Target, a 2'-5' RNA ligase from Flavobacteriaceae: MGFYFIALIPPEALCERIWILKLEIADKYGAKNALKLPAHITLQIPFRINDKEESGLLELLKDFASKQHNFGVVVSGFRKFSNRVIFADVETKQPVIEVFEKLQNKLSIHLNLKDHEKATEIHPHFTLASRDLGHRNFPLAWADFKDREFQDSFQATSIFLLKHNGKNWDIFKEFEFANPV

Starting design, a 70-residue minibinder: SYAEILRTLIEFYRKTPDKDAAFLRKQAKGILRAQKLEREGEPSEEAEKEAKKAVEEFKKKAKKHGFKVN

Structure prediction before any mutation:
Amino acid sequence: MGFYFIALIPPEALCERIWILKLEIADKYGAKNALKLPAHITLQIPFRINDKEESGLLELLKDFASKQHNFGVVVSGFRKFSNRVIFADVETKQPVIEVFEKLQNKLSIHLNLKDHEKATEIHPHFTLASRDLGHRNFPLAWADFKDREFQDSFQATSIFLLKHNGKNWDIFKEFEFANPV
Amino acid sequence: SYAEILRTLIEFYRKTPDKDAAFLRKQAKGILRAQKLEREGEPSEEAEKEAKKAVEEFKKKAKKHGFKVN
């Protein structure tokens, strides 16, 4: 059984900016879990498949990506989910939601995903800190971040399949969209 | 390049048991300052010395973990 998720990953410059913010939160407020992952927007939450199905998944994703067009992503400001997650928000949500919906439909037809492996909706975002932030430190970190300006943008040109190696999530395969212009 | 060193710091955190965020943030800040000044066409001898020191400190820690830095 392999363990995977599927995401958009920004260009290296934005990855660096996000990593520095994660590192600041880890240094000041102790939340280190977000540093275990590269910067990403989740499209498909983690799922497991049989090892013999991996090559079929790769072909499925290659075909899916070949029918997608590049699209712009605008990242603007910091927001929170409840008192548990601080994130950089994606302002241009609809193109990401459309890819999410198309991808989930494709996976549902070809894979036997369990109920907990299916999300009914997404809020596109880049997680900076999550549940290891703690109840004492969350309000301090949120007060620090809530009014900061943060603005960036990139072209989404690929989806990425990440695979868990038993300790870390690594990029396993990139699938480029067919029409990069 | 400064971008390559920053990427290497990221991979060091992910691939080794050393999770000292304060240390890595200190080194990253020195490297980022030098990178910013270079991009603005205003390189500083002081900033370059700080970045070199940060890279040297990172290489020492990486060596302790058998982590290869180019």

The site on the target is mostly helical. It includes acidic Glu12, Glu16 and Asp27, nonpolar Trp19, Ile20, Leu23, Ala26 and Leu35, and basic Lys32 and Lys36. Loops contribute Leu37, Pro38 and Asn168.

All structures and binding outcomes here come from computation, and none has been measured. Each round changes residues of the binder and compares the variant with the parent, meaning the best design so far.

## Round 1

Do Arg14→Trp and Arg25→Tyr damage the interface?

Result: Yes, predicted binding suffers badly. In the parent, Arg14 on helix 1 forms a salt bridge with target Asp170 and hydrogen bonds with target Asn168 and Trp169. Arg25 on helix 2 lies against target Leu23 and pairs with target Glu24 and Asp27. Neutral rings cannot replace those charge pairs, which may explain why the variant has no reliable placement. The starting design remains the parent.

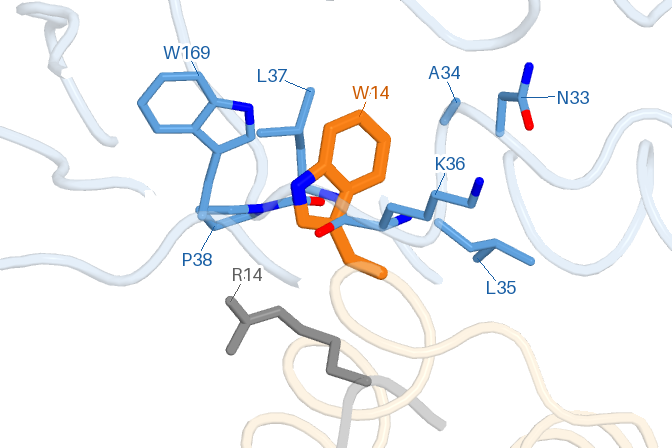
Arg14→Trp near target Lys36, Pro38 and Trp169, with the old side chain gray, the new one orange and target residues blue. Dashes in these pictures mark polar contacts in a single prediction; the description keeps to bonds found in a majority of the models.

## Round 2

Is the variant with Ala22→Glu and Arg25→Trp predicted to improve on the parent?

Result: No, it is a large step backward, and its position on the target is uncertain. Ala22 on helix 2 only grazes target Asp27. Glutamate brings a negative charge toward that acid just as tryptophan removes the arginine that paired with it, so both changes plausibly hurt.

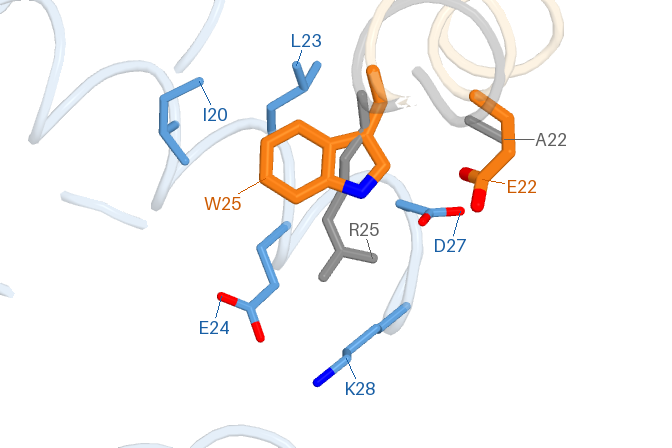
Arg25→Trp and Ala22→Glu with target Leu23, Glu24 and Asp27.

## Round 3

Should Ala3→Asp, Lys19→Gly, Ala21→Phe and Ala22→Lys go forward into affinity maturation?

Result: No, they seem to undermine predicted binding severely, leaving no dependable model of the complex. Ala3 on helix 1 skims target Glu12 and Glu16, which could repel aspartate. On helix 2, Lys19 makes a backbone hydrogen bond to target Lys32, and glycine may loosen the helix there. Ala21 fits against target Ala26 and Asp27, where a ring may lack room. Any attraction between the new Lys22 and target Asp27 does not rescue the set.

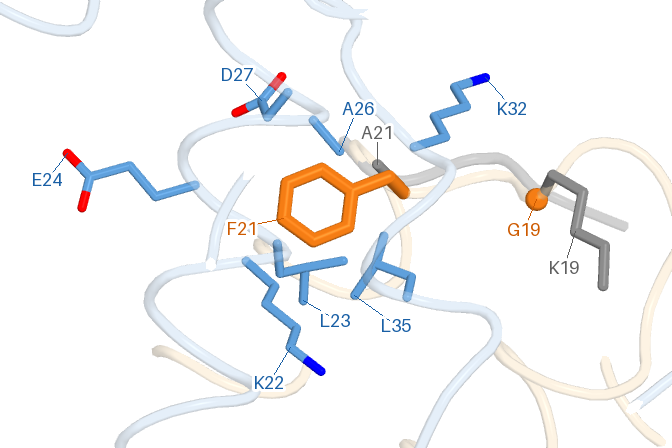
Ala21→Phe and Lys19→Gly with target Ala26, Asp27 and Lys32.

## Round 4

How would you describe the impact of Leu9→Phe, Lys19→Gln, Leu24→Tyr and Arg25→Lys on binding?

Result: Strongly negative, by prediction. The parent's Leu9 rests on target Trp19 and its Leu24 on target Leu23, and larger rings may fit these spots poorly. Lysine keeps the charge of Arg25 but has less reach and fewer hydrogen-bond donors. The variant cannot be placed with confidence, and no single change can be blamed.

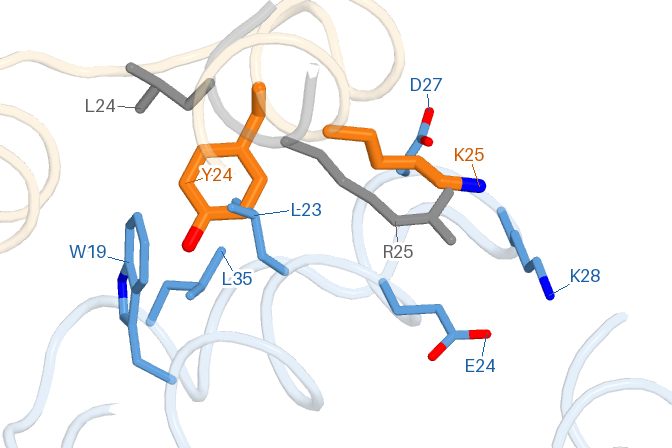
Arg25→Lys and Leu24→Tyr with target Leu23, Glu24 and Asp27.

## Round 5

Evaluate Ala21→Val with Leu24→Lys: better binder, worse binder, or equivalent?

Result: A much worse binder is predicted, with no clear binding position. Valine adds a branch where Ala21 meets target Ala26 and Asp27, and it suits a helix less well. Lysine puts a charge where Leu24 made a nonpolar contact with target Leu23. Either could disturb how helix 2 sits.

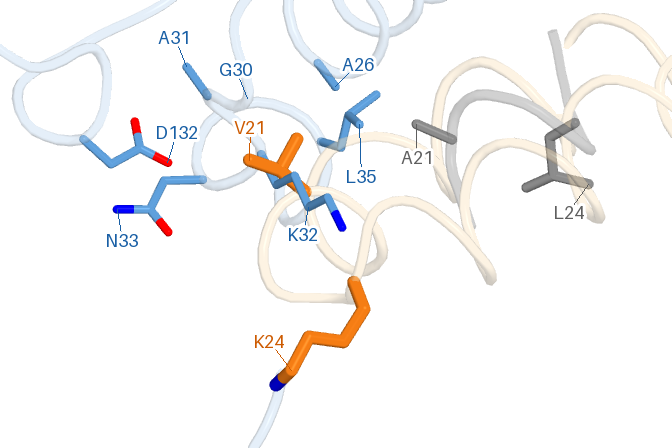
Ala21→Val and Leu24→Lys with target Ala26, Lys32 and Leu35.

## Round 6

Is the variant with Ala3→Thr and Arg7→Leu a stronger binder?

Result: No, it is expected to be far weaker, and its docking is uncertain. Arg7 on helix 1 lies against target Glu12 and forms a salt bridge with it, which leucine cannot do. Since Ala3 has only glancing contacts, losing the arginine is the likelier cause, though it is not tested alone.

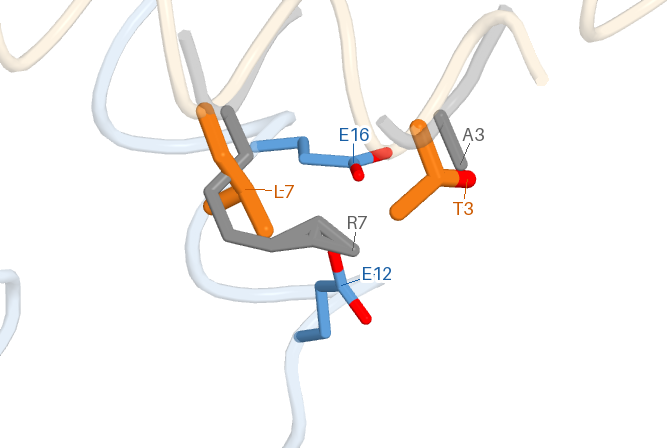
Arg7→Leu and Ala3→Thr with target Glu12 and Glu16.

## Round 7

Do Lys19→Arg and Ala21→Leu harm the interface?

Result: Yes, modelled binding suffers heavily, and no convincing complex emerges. Arginine keeps the charge of Lys19, whose bond to target Lys32 involves backbone. Leucine, like phenylalanine and valine before it, enlarges Ala21. That pattern suggests little space beside target Ala26 and Asp27, although each of these variants carries other changes.

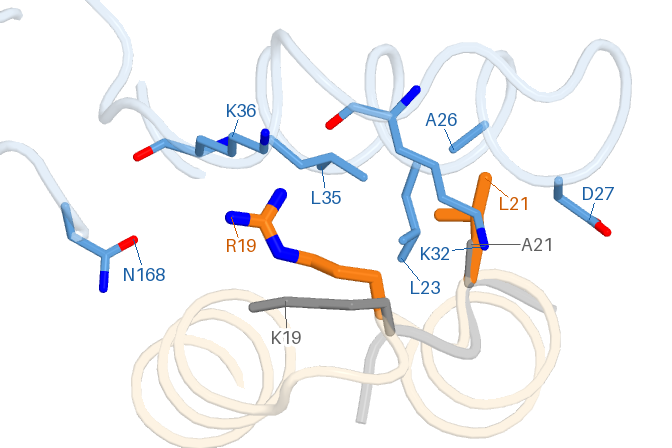
Ala21→Leu and Lys19→Arg with target Ala26, Asp27 and Lys32.

## Round 8

Are Ile10→Val, Arg25→Lys, Gln27→Leu and Gln35→Ala predicted to improve on the parent?

Result: No, they are a major step backward, with no trustworthy placement. Valine shortens Ile10, which sits on target Trp19, and lysine may again be a poor substitute for Arg25 beside target Glu24 and Asp27. These are the more obvious suspects, because on helix 2 Gln27 has no lasting target contact and Gln35 only brushes target Glu16.

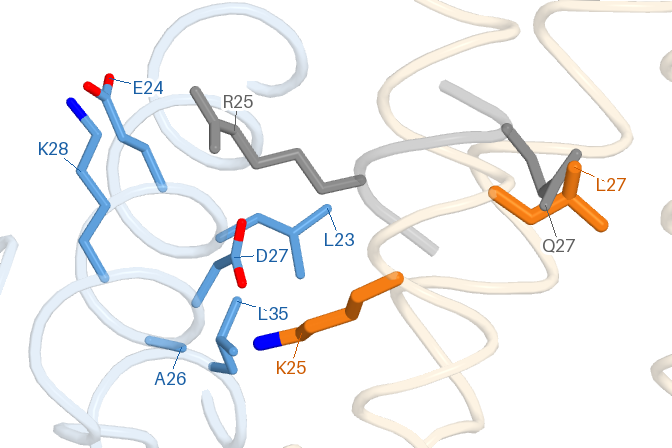
Arg25→Lys and Gln27→Leu with target Leu23, Glu24 and Asp27.

## Round 9

Should Leu6→Asn and Ala22→Arg be kept for affinity maturation?

Result: No, they appear to weaken predicted binding greatly, and the variant's position is unresolved. Leu6 on helix 1 hardly reaches target Glu16, and Ala22 hardly reaches target Asp27, so the contacts explain little. Asparagine is a poor helix former and might destabilize the binder itself.

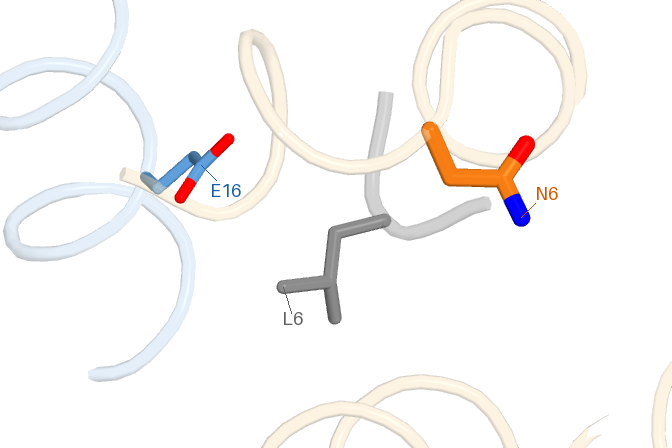
Leu6→Asn with target Glu16.

## Round 10

What impact would you expect Ile10→Val and Lys19→Arg to have on binding?

Result: The predicted impact is very negative, again without a reliable complex. Both changes are conservative. Valine may cover target Trp19 less well than Ile10 does, while arginine alters the residue that bonds to target Lys32. So large a loss hints that the starting interface is fragile.

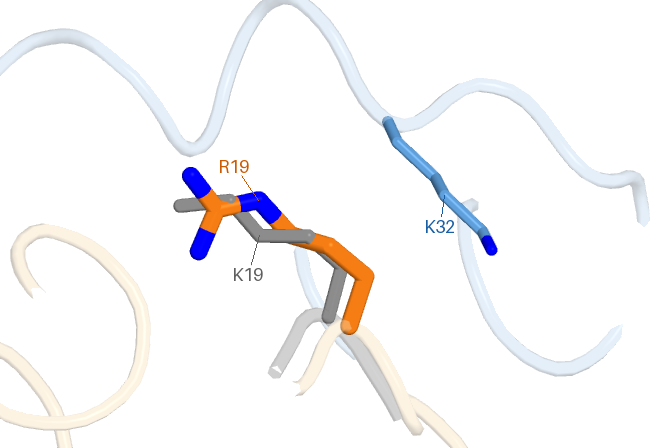
Lys19→Arg with target Lys32.

## Round 11

Evaluate Leu6→Lys, Ile10→Tyr, Arg14→Val and Ala22→Phe: better, worse, or equivalent?

Result: Worse, by prediction. The binder adopts a different pose in which none of the new residues keeps steady contact with the target. Gone are the packing of Ile10 on target Trp19 and the bonds from Arg14 to target Asn168, Trp169 and Asp170. Those losses may account for the decline, and the starting design is still the parent.

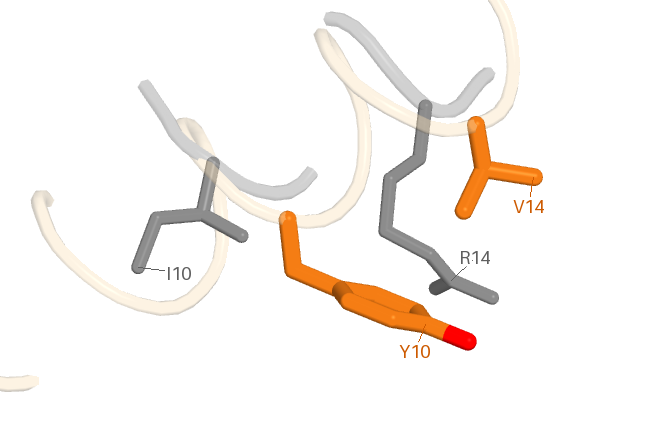
Arg14→Val and Ile10→Tyr, with the old binder laid onto the new pose and no target residue close enough to draw.

## Round 12

Is the variant with Glu38→Arg and Val69→Ile a stronger binder?

Result: Yes, it is predicted to be stronger, and it becomes the parent. Neither position 38 on helix 2 nor position 69 in a loop has steady target contact, before or after, yet the pose shifts. Binder Arg7 gains a salt bridge with target Glu16, and binder Tyr13, which started out against target Leu35, now meets target Trp19 and Lys36. Binder Leu9 leaves target Trp19, and Arg14 loses its bonds to target Trp169 and Asp170. The benefit is presumably indirect, perhaps through the binder's own packing or charge, and cannot be assigned to either change.

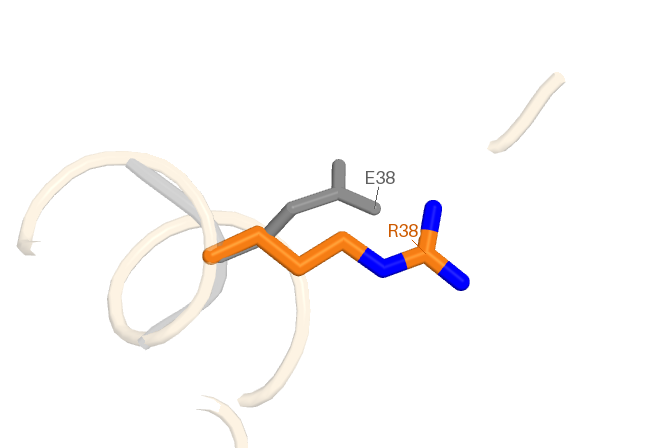
Glu38→Arg, with the old binder laid onto the new pose and no target residue close enough to draw.

## Round 13

Do Gln27→Thr and Val55→Ile damage the interface?

Result: Yes, computed binding falls sharply, so the round 12 design stays. These positions, on helices 2 and 3, make no regular target contact in either design, but the pose moves again. Binder Leu9 returns to target Trp19, and Arg14 bonds to target Asn168 and Trp169. Meanwhile binder Tyr13 and Thr16 lose target Lys36, and Arg14 loses target Leu37. This trade suggests that the hold around target Lys36 is the more valuable one.

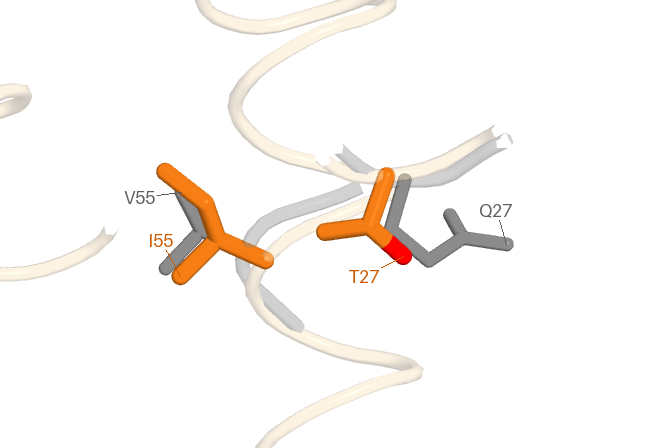
Gln27→Thr and Val55→Ile, with the old binder laid onto the new pose and no target residue close enough to draw.

## Round 14

Is the variant with Gln27→Thr, Gly30→Ala, Glu42→Val and His65→Lys predicted to improve on the parent?

Result: Yes, it is an improvement and becomes the new parent. Positions 27 and 30 on helix 2, 42 in a loop and 65 on helix 3 all remain without steady target contact. Elsewhere, binder Leu9 regains its packing on target Trp19. Alanine favors a helix more than glycine does and may steady helix 2, but no change is isolated. Gln27→Thr also appears in round 13, so it does not decide the outcome by itself.

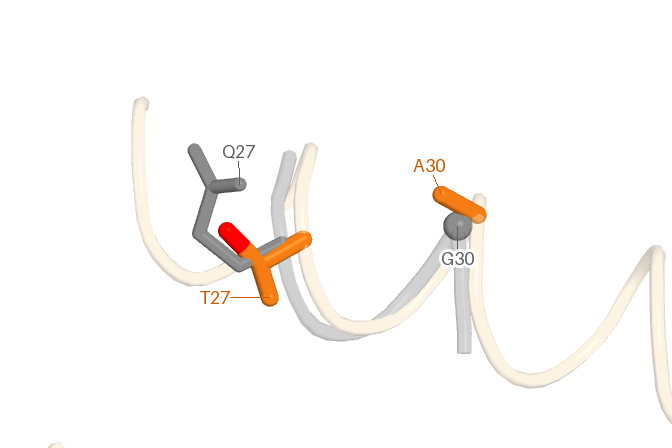
Gln27→Thr and Gly30→Ala, with no target residue close enough to draw.

## Round 15

Should Arg14→Gln and Arg25→Leu go into affinity maturation?

Result: No, they seem to erode predicted binding drastically, and the variant has no secure placement. In this parent, Arg14 lies along target Lys36 and Pro38, and Arg25 along target Leu23 and Leu35. Neither forms a salt bridge with the target now. Their long side chains may supply packing that shorter ones cannot, although the loss of positive charge could also matter.

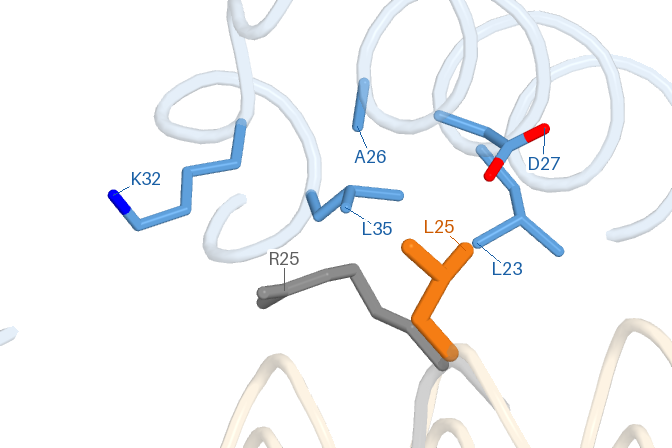
Arg25→Leu with target Leu23, Asp27 and Leu35.

## Round 16

How would you describe the impact of Arg7→Leu and Leu9→Glu on binding?

Result: Strongly negative in the prediction, so the parent is kept. The variant takes a different pose. Leu7 still touches target Glu12, but the salt bridges to target Glu12 and Glu16 are gone. Glu9 stays against target Trp19 and adds a hydrogen bond to it, which apparently does not compensate. Together with round 6, this points to a need for positive charge at binder position 7.

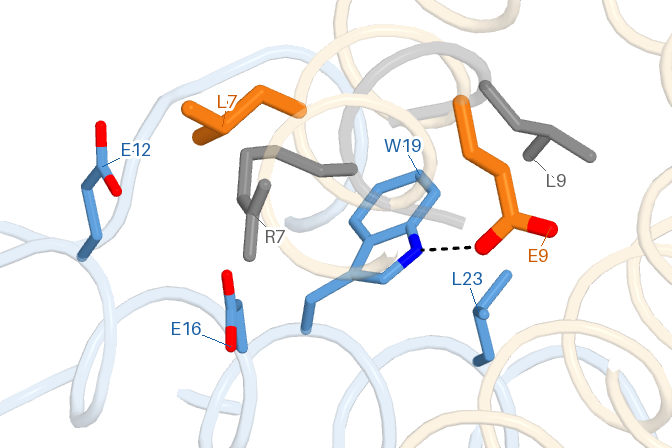
Arg7→Leu and Leu9→Glu with target Glu12, Glu16 and Trp19.

## What the predictions favor

The best design is that of round 14: SYAEILRTLIEFYRKTPDKDAAFLRKTAKAILRAQKLRREGVPSEEAEKEAKKAVEEFKKKAKKKGFKIN

It carries Glu38→Arg and Val69→Ile from round 12, plus Gln27→Thr, Gly30→Ala, Glu42→Val and His65→Lys. Its predicted binding is far better than that of the starting design, and its interface is modelled with confidence.

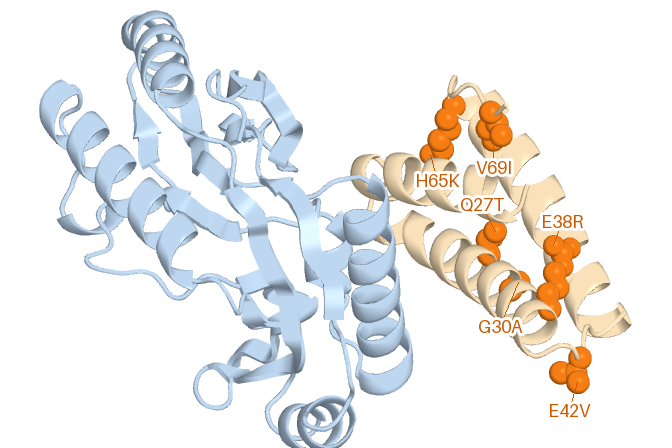
The final complex, with the target pale blue, the binder pale orange and the side chains that differ from the start as orange spheres.

The predictions favor a nonpolar center around target Trp19, covered by binder Leu9, Ile10, Tyr13 and the small Ala28. Binder Leu32 extends this patch to target Ile20. Long arginines supply further packing, with Arg25 on target Leu23 and Leu35, and Arg14 on target Lys36 and Pro38.

Complementary charges surround that center. Binder Arg7 pairs with target Glu12 and Glu16, and binder Lys29 with target Asp27. Target Lys36 receives a salt bridge from binder Asp18, a backbone hydrogen bond from Thr16 and packing from Tyr13. Binder Glu11 remains near the like-charged target Glu12, an untested mismatch.

The predictions argue against replacing binder Arg7, Arg14 or Arg25, altering Leu9 or Ile10, and, at least in the starting pose, enlarging Ala21 or Ala22 or replacing Lys19 or Leu24. Each warning rests on combined changes. The favored designs keep the contacting side chains and vary positions away from the target, though even those changes can shift the pose for better or worse.